# Sequence changes in a minibinder against a DUF6980 domain-containing protein

The target was a DUF6980 domain-containing protein from Gammaproteobacteria.

Target sequence: MNCSDFKKYWIEGDINDLDADLQEKVLDHFHSCEACSDAALAATLENRGVKVCDYPCVHMAQYAEFYCEQHPDAKDCHDAVIHYDEVFDEYSIPHGDGASQMTIKNCPWCGTKLPASKRDLWFSKLESLGFDDPWDQEIPKEFKSKLWRQHS

Starting binder sequence: MFRLIRIIRAEIPLFRGSISREELEEFEEMAEDLMYRYETGEISDEDAERAMNMLSSMLRGRSRRRQ

Predicted complex (target, then binder):
């Protein structure tokens, strides 16, 4: 089975509608072709309303959009493998049950380069506006989201 | 029937991060229970296949609630 056939049967079609022999061939291709399994993941995310192209790669799209009903804040969830901080544009791996974060520079699955952290810039801009202790001060609202860095 | 549980297990990783680990484990347990009921003759081939396809559709439906 080639990648074009896989796209037709799994991504554009429904594997549950195929006969048994064709289902097996599609499953074998899914497990042996990373490009096709990544494409299947991308299609699944797009069906959920995730704009995969807004992320550095499909893996970051999946994990940055992680949701757990029992832990609305993903930082509190042991199943959350990757944390994305939109304020600092920073991808990290939670460590010590979420007590600390290990910033990553590349996707551990595909090697795609991730954005450099904007944390130092955030502090520098707030200091220039007169906020030298931003954790204990009422800072401008745009600095509590990604808005502070969209029009710099 | 063995084929149908393989389909559900291939789909589970695609929905990781969309639904909780507990919900994914629940779907896998339901698929194994259906396989057991089929193997013991409690349900027919057609009913088992229909139930598995519904289970797969439910899994895909849960992944869309964040739209």
């Amino acid at each position: 089975m080639n990648c074009s056939d896989f796209k037709k049967y799994w991504i554009e079609g429904d594997i549950n509608d195929l006969d048994a022999d064709l289902q097996e061939k599609v499953l074998d291709h899914f497990h042996s072709c990373e490009a096709c399994s990544d494409a299947a993941l991308a299609a699944t995310l797009e069906n959920r309303g995730v704009k995969v192209c807004d992320y550095p790669c499909v893996h970051m799209a999946q994990y940055a959009e992680f949701y757990c009903e029992q832990h609305p804040d993903a930082k509190d969830c042991h199943d959350a493998v990757i944390h994305y901080d939109e304020v600092f544009d920073e991808y990290s791996i939670p460590h010590g049950d979420g007590a600390s974060q290990m910033t990553i520079k590349n996707c551990p699955w595909c090697g795609t380069k991730l954005p450099a952290s904007k944390r130092d810039l955030w502090f520098s801009k707030l200091e220039s506006l007169g906020f030298d202790d931003p954790w204990d001060q009422e800072i401008p609202k745009e600095f509590k989201s990604k808005l502070w860095r969209q029009h710099s | 029937m063995f084929r149908l549980i393989r389909i559900i297990r291939a789909e589970i990783p695609l929905f990781r991060g969309s639904i909780s680990r507990e919900e994914l484990e629940e779907f896998e347990e339901m698929a194994e229970d259906l396989m057991y009921r089929y193997e013991t003759g409690e349900i027919s081939d057609e009913d088992a296949e229909r139930a598995m396809n519904m289970l797969s559709s439910m899994l895909r439906g849960r992944s869309r609630r964040r739209q």

All structures and binding effects were computed, not measured, and may be mistaken.

## Mutant 1: Gly17 to Asp, Asn53 to Phe, Arg64 to Ala

In the starting binder, changing glycine 17 to aspartate, asparagine 53 to phenylalanine and arginine 64 to alanine reduced predicted binding. Neither design could be placed reliably on the target, so contacts offered no explanation. The starting binder remained the current lead.

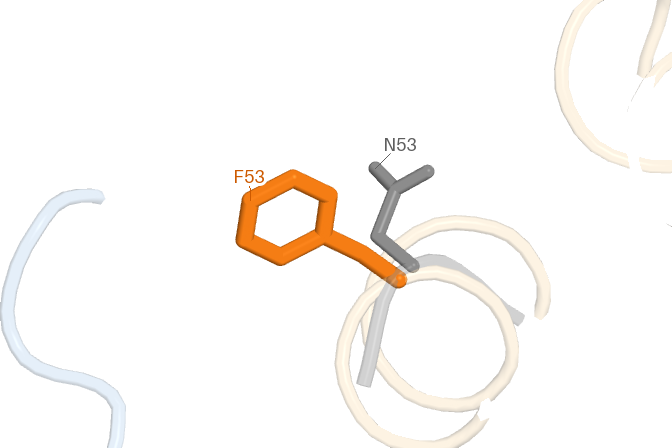
Asparagine 53 to phenylalanine, with the old binder overlaid on the new pose, the old side chain gray and the new orange; target residues, elsewhere blue, are too distant to appear. In every panel, a dashed line is a polar contact in that particular model; a bond that most other predictions lack is treated as absent in the text.

## Mutant 2: Leu14 to Trp, Gly17 to Gln

When leucine 14 to tryptophan and glycine 17 to glutamine were introduced, the prediction was looser binding. Larger side chains in helix 1 and the following loop left the binding mode unresolved, and both were dropped.

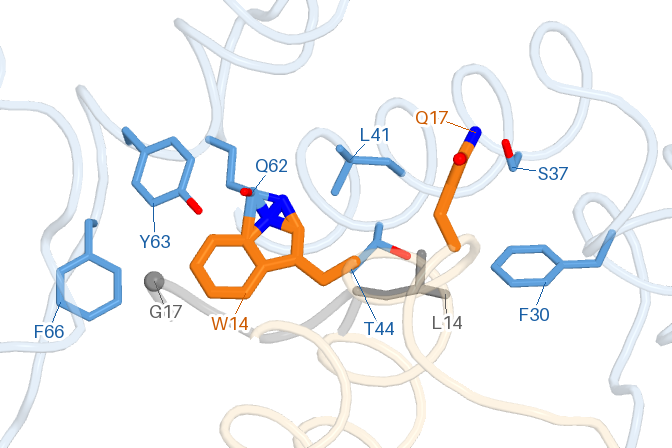
Leucine 14 to tryptophan and glycine 17 to glutamine, with target Phe30, Leu41, Thr44 and Gln62.

## Mutant 3: Leu14 to Asn, Ser18 to Arg

With leucine 14 changed to asparagine and serine 18 to arginine, computed affinity was lower than the current lead's. This more polar mutant also lacked a dependable pose and was not kept.

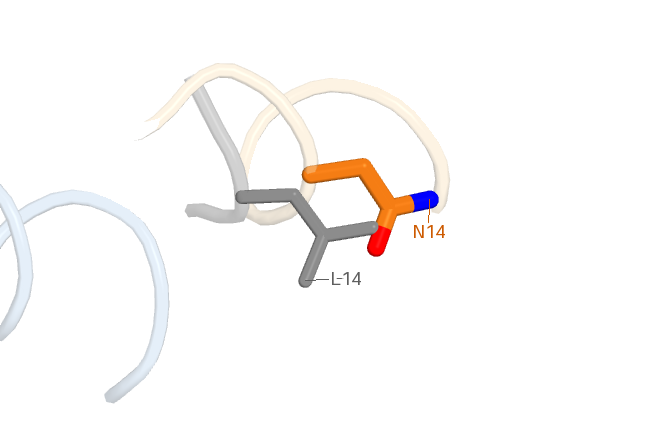
Leucine 14 to asparagine, with the old binder overlaid on the new pose and no target residue near enough to draw.

## Mutant 4: Ile7 to Val, Arg60 to Lys

Changing isoleucine 7 to valine and arginine 60 to lysine left predicted binding about the same. Both changes were conservative, preserving a branched hydrophobic residue in helix 1 and a positive charge in helix 3. Placement stayed uncertain, and the current lead was retained.

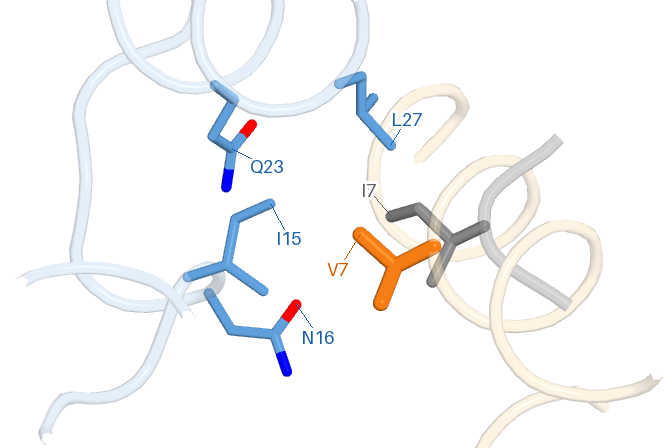
Isoleucine 7 to valine, with target Ile15, Asn16, Gln23 and Leu27.

## Mutant 5: Arg6 to Tyr, Gly17 to Val, Arg64 to His

Introducing arginine 6 to tyrosine, glycine 17 to valine and arginine 64 to histidine gave looser modelled binding. Two positive charges and a flexible loop residue were removed, but without a trustworthy pose the cause could not be traced. None of the changes was kept.

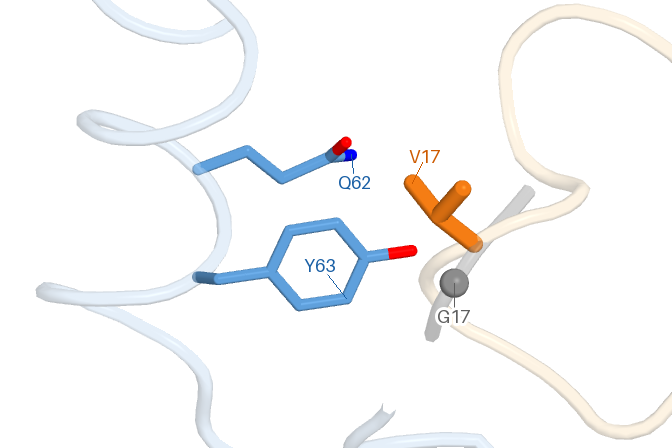
Glycine 17 to valine, with target Gln62 and Tyr63 and the old binder overlaid on the new pose.

## Mutant 6: Arg3 to Ile, Ala10 to Tyr, Arg16 to Lys

The mutant combining arginine 3 to isoleucine, alanine 10 to tyrosine and arginine 16 to lysine had lower expected affinity than the current lead. Helix 1 became more hydrophobic, yet no defined interface emerged, and the starting binder stayed in place.

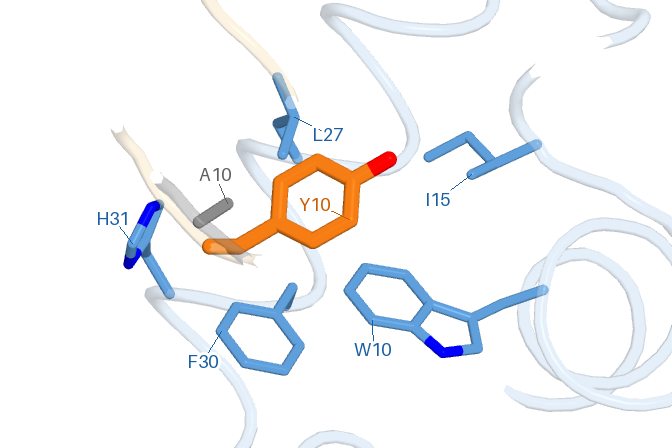
Alanine 10 to tyrosine, with target Trp10, Ile15, Leu27, Phe30 and His31.

## Mutant 7: Glu11 to Lys, Ser63 to Gly

Changing glutamate 11 to lysine and serine 63 to glycine greatly boosted predicted binding, and a well-defined complex appeared. Binder Lys11, in helix 1, lay against target Trp10, while Gly63, in helix 3, only grazed target Arg48.

Lysine can rest its aliphatic stem on an indole ring, and the charge reversal may have suited a target region containing Asp14 and Asp17. Glycine may have loosened the end of helix 3. Neither change was tested alone, and both were carried forward in the new current lead.

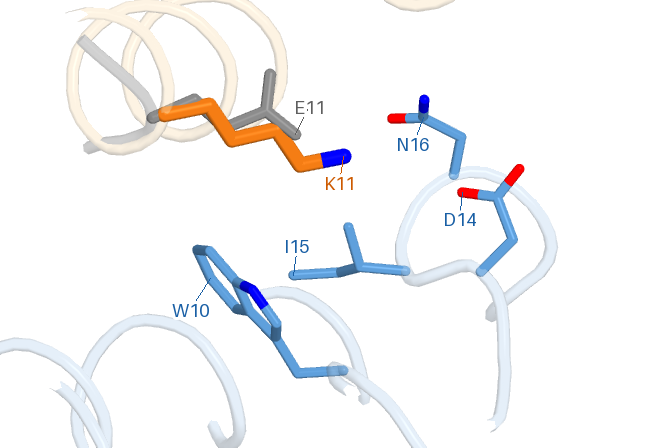
Glutamate 11 to lysine, with target Trp10, Asp14, Ile15 and Asn16.

## Mutant 8: Gly17 to Arg, Arg21 to His

When glycine 17 to arginine and arginine 21 to histidine were introduced, far looser binding was predicted. In the current lead, the Gly17 backbone hydrogen-bonded to target Arg48 and to the backbone of target Tyr67, while Arg21 in helix 2 formed a salt bridge with target Asp79.

The mutant had no reliable pose and was discarded. A side chain at position 17 may have distorted the loop, and histidine, being mostly neutral, would be a poor partner for the aspartate.

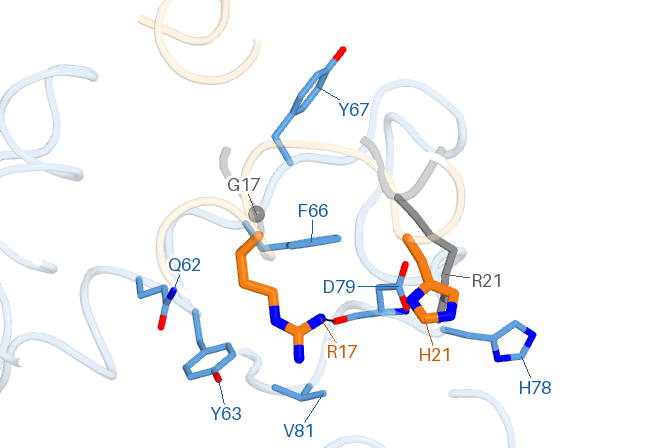
Glycine 17 to arginine and arginine 21 to histidine, with target Gln62, Phe66, Tyr67 and Asp79.

## Mutant 9: Arg6 to Trp, Ile7 to Val

With arginine 6 changed to tryptophan and isoleucine 7 to valine, computed affinity was far below that of the current lead, which was retained. Binder Arg6 had formed salt bridges with target Glu24 and Asp28 and leaned on Leu27. Binder Ile7 had nestled among target Ile15, Gln23 and Leu27.

The defined pose disappeared, plausibly because tryptophan could not pair with the acids and valine filled less space. The valine in mutant 4 was no guide, since that background had no clear interface to lose.

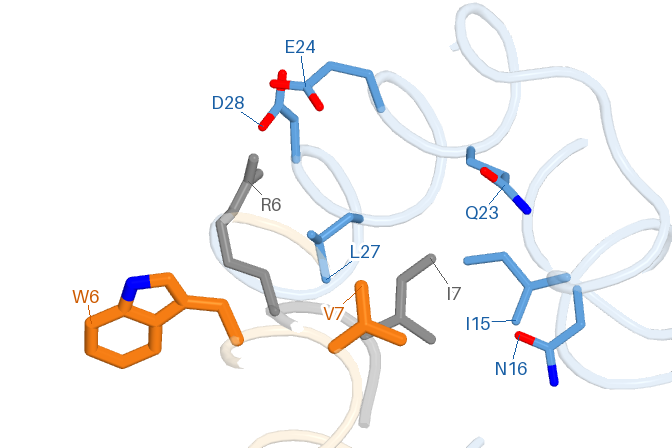
Arginine 6 to tryptophan and isoleucine 7 to valine, overlaid on the earlier pose, with target Ile15, Glu24, Leu27 and Asp28.

## Mutant 10: Arg6 to Ala, Lys11 to Leu

Changing arginine 6 to alanine and lysine 11 to leucine sharply reduced predicted binding, and neither change was kept. The binder could no longer be placed with certainty. Alanine could not reproduce the salt bridges to target Glu24 and Asp28, while leucine removed the charge from the residue that had met target Trp10. Losing positive charge opposite an acidic surface was a likely cause.

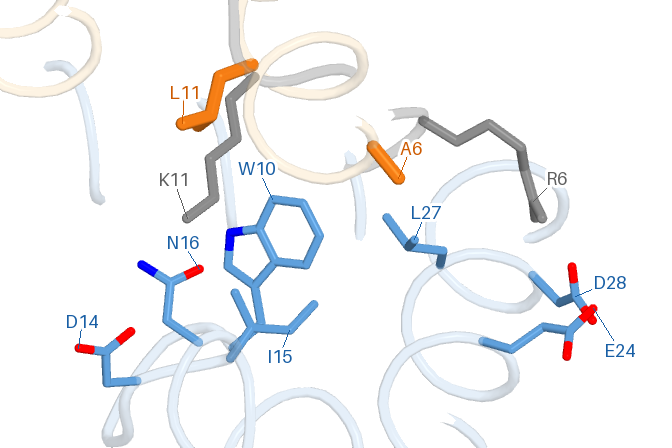
Arginine 6 to alanine and lysine 11 to leucine, with target Trp10, Asp14, Glu24 and Asp28.

## Mutant 11: Leu14 to Gly, Arg64 to Ala

Introducing leucine 14 to glycine and arginine 64 to alanine gave much looser modelled binding. Binder Leu14 had occupied a largely hydrophobic patch formed by target Phe30, Ala40, Leu41 and Thr44, whereas Arg64 had only brushed target Asn47.

The mutant lost its defined placement and was dropped. Glycine both removes packing and destabilizes helices, making position 14 the likelier cause, although the changes were not separated.

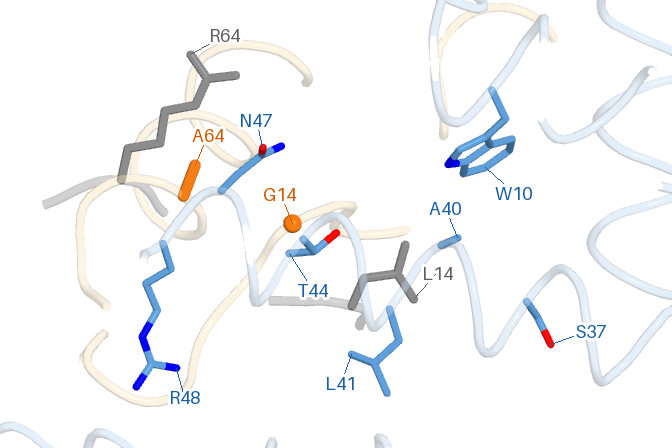
Leucine 14 to glycine and arginine 64 to alanine, overlaid on the earlier pose, with target Ala40, Leu41, Thr44 and Asn47.

## Mutant 12: Arg6 to Phe, Arg64 to Phe

The mutant carrying arginine 6 to phenylalanine and arginine 64 to phenylalanine had far lower expected affinity and was set aside. No dependable pose remained. A ring at position 6 could in principle cover target Leu27, but offered no charge for Glu24 or Asp28. That probably mattered more than the marginal contact between binder Arg64 and target Asn47.

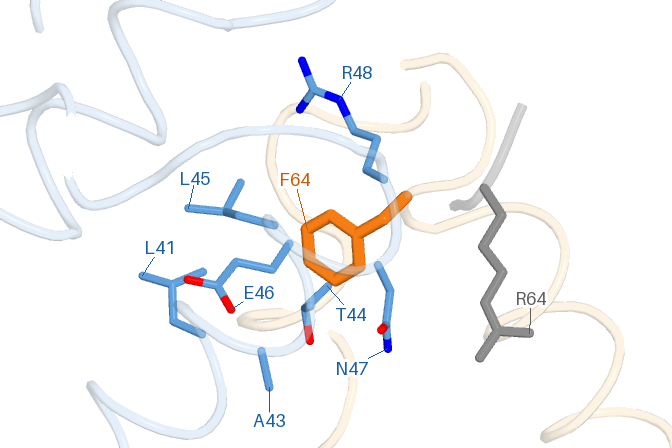
Arginine 64 to phenylalanine, overlaid on the earlier pose, with target Thr44, Asn47 and Arg48.

## Mutant 13: Arg3 to Val, Arg6 to Ala, Arg16 to Gln

Changing arginine 3 to valine, arginine 6 to alanine and arginine 16 to glutamine greatly reduced predicted binding. Binder Arg3 had rested on target Ala20 and Gln23, hydrogen-bonding to the latter, and Arg6 had paired with target Glu24 and Asp28. Arg16 had made a backbone hydrogen bond to target Gln62.

Shortening the helix 1 side chains and removing three positive charges may together explain why the pose became uncertain. The current lead stood.

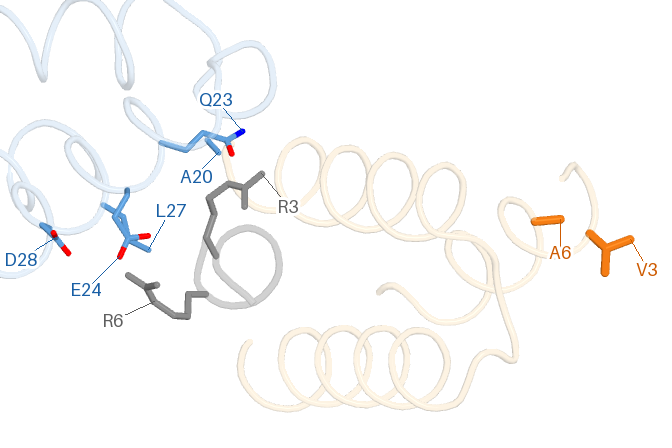
Arginine 3 to valine and arginine 6 to alanine, overlaid on the earlier pose, with target Ala20, Gln23, Glu24 and Asp28.

## Mutant 14: Glu49 to Arg, Asn53 to Lys, Arg66 to His

When glutamate 49 to arginine, asparagine 53 to lysine and arginine 66 to histidine were introduced, the prediction was tighter binding. In helix 3, Asn53 had scarcely reached target Asn16, whereas Lys53 packed against it and formed a salt bridge with target Asp17. Position 49 went from no consistent contact to lightly touching target Asn16, Leu18 and Gln23. In the tail, Arg66 had pressed against the like-charged target Arg48, while His66 lay on target Tyr67.

Elsewhere, binder Arg64 gained a hydrogen bond to target Asn47, binder Ser18 lost its packing against target Arg48, and binder Glu23 came close to the similarly negative target Glu69. The new salt bridge and reduced repulsion in the tail plausibly outweighed the costs. This mutant became the current lead.

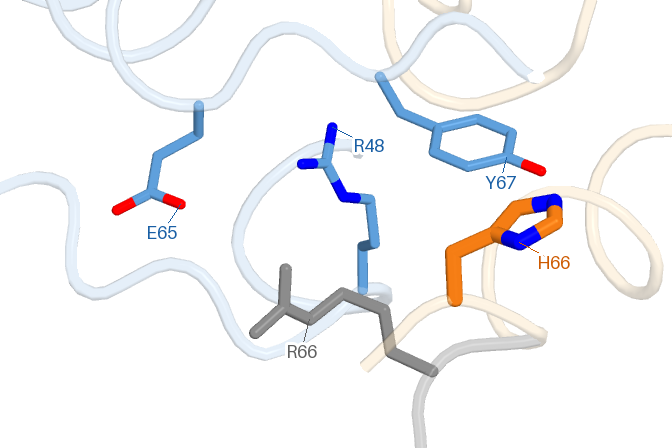
Arginine 66 to histidine, with target Arg48, Glu65 and Tyr67.

## Mutant 15: Arg6 to Gln, Leu14 to Ile, Gly17 to Met

With arginine 6 changed to glutamine, leucine 14 to isoleucine and glycine 17 to methionine, computed affinity fell far below the current lead's. The mutant had no clear binding mode and was rejected. Any of the three could have contributed: glutamine lacked the charge for target Glu24 and Asp28, isoleucine presented a different shape to the target's Phe30 patch, and methionine may have disturbed the backbone bonds to target Arg48 and Tyr67.

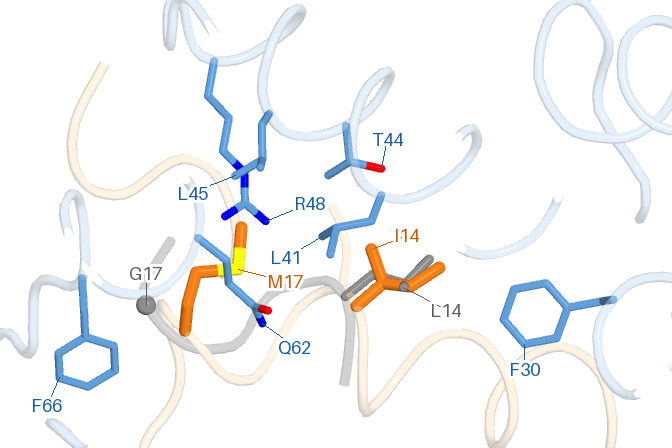
Leucine 14 to isoleucine and glycine 17 to methionine, with target Phe30, Leu41, Thr44 and Arg48.

## Mutant 16: Arg6 to Tyr, Phe15 to His

Changing arginine 6 to tyrosine and phenylalanine 15 to histidine strongly reduced predicted binding, so neither was adopted. The pose was again unresolved. Tyrosine could not replace the salt bridges to target Glu24 and Asp28, and the smaller, more polar histidine may have covered target Thr44 less well than binder Phe15 had.

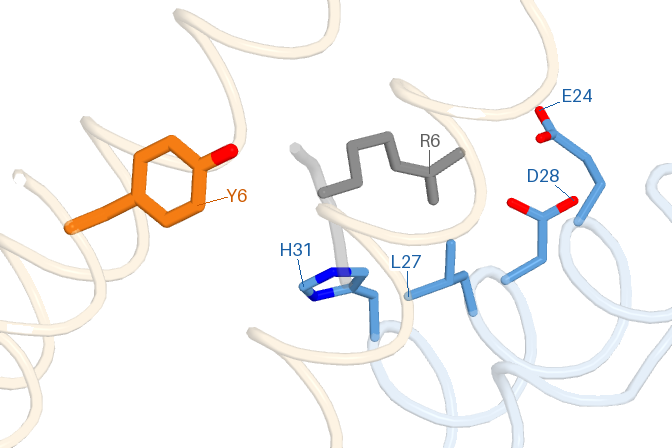
Arginine 6 to tyrosine, overlaid on the earlier pose, with target Glu24, Leu27, Asp28 and His31.

## Mutant 17: Phe15 to His, Gly17 to Glu, Arg21 to Gln

Introducing phenylalanine 15 to histidine, glycine 17 to glutamate and arginine 21 to glutamine gave far looser modelled binding. The original residues had supplied, respectively, packing against target Thr44, backbone bonds to target Arg48 and Tyr67, and the salt bridge to target Asp79. Reliable placement was lost even with binder Arg6 intact, suggesting that its salt bridges were not sufficient. The current lead was unchanged.

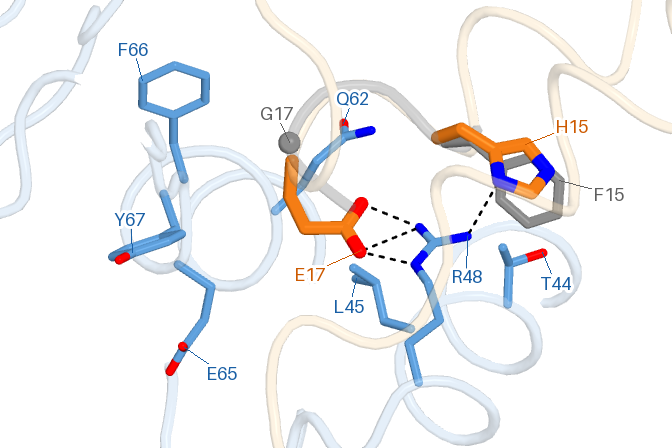
Glycine 17 to glutamate and phenylalanine 15 to histidine, with target Thr44, Arg48, Glu65 and Tyr67.

## Mutant 18: Phe15 to Tyr, Glu23 to Thr

The mutant combining phenylalanine 15 to tyrosine and glutamate 23 to threonine had higher expected affinity than the current lead. Binder Tyr15 preserved the ring's contact with target Thr44. In helix 2, Glu23 had held a negative charge near target Glu69, which the neutral Thr23 merely skimmed. Binder Arg62 gained a salt bridge with that glutamate, while binder Gln67 stopped packing against target Arg48.

Better charge matching around target Glu69 was a plausible explanation, although a contribution from tyrosine could not be excluded. Both changes were kept.

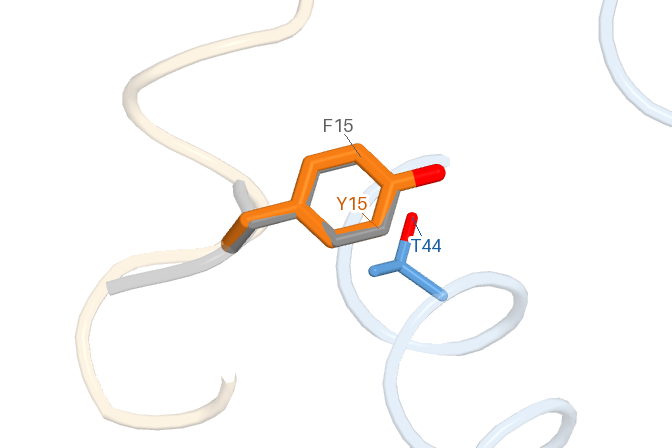
Phenylalanine 15 to tyrosine, with target Thr44.

## The resulting design and the target's preferences

Mutant 18 was the best design overall, with far stronger predicted binding than the start and a confidently modelled interface. It had acquired Lys11, Tyr15, Thr23, Arg49, Lys53, Gly63 and His66.

Final binder sequence: MFRLIRIIRAKIPLYRGSISRETLEEFEEMAEDLMYRYETGEISDEDARRAMKMLSSMLRGRGRRHQ

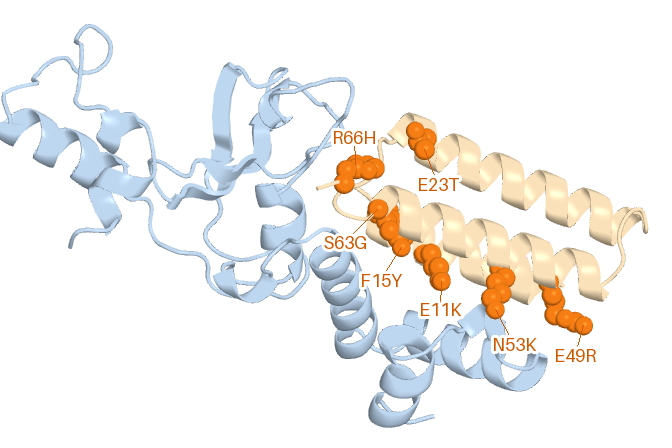
The final complex, with the target pale blue, the binder pale orange and side chains that differ from the start as orange spheres.

Every mutant carried several changes, so preferences at single positions were inferred. Along binder helix 1, the predictions favored hydrophobic packing flanked by long, positive side chains. Ile7 met target Ile15 and Leu27, the small Ala10 met target Phe30, Leu14 filled the patch between target Phe30 and Thr44, and a phenylalanine or tyrosine at position 15 covered Thr44. Around them, Arg3 hydrogen-bonded to target Gln23, Arg6 paired with target Asp28, and Lys11 lay on target Trp10.

In the binder's following loop, they favored glycine at position 17, with the backbone of residues 16 and 17 bonded to target Gln62, Arg48 and Tyr67. Farther out, they favored basic residues opposite the target's acids: binder Arg21 at Asp79, Lys53 at Asp17 and Arg62 at Glu69.

The predictions argued against replacing binder Arg6 with a neutral residue, adding a side chain at position 17, altering Leu14, placing histidine at position 15 or removing the charge at position 21, since every mutant that did so fared worse. They also favored keeping like charges away from target Arg48 and Glu69.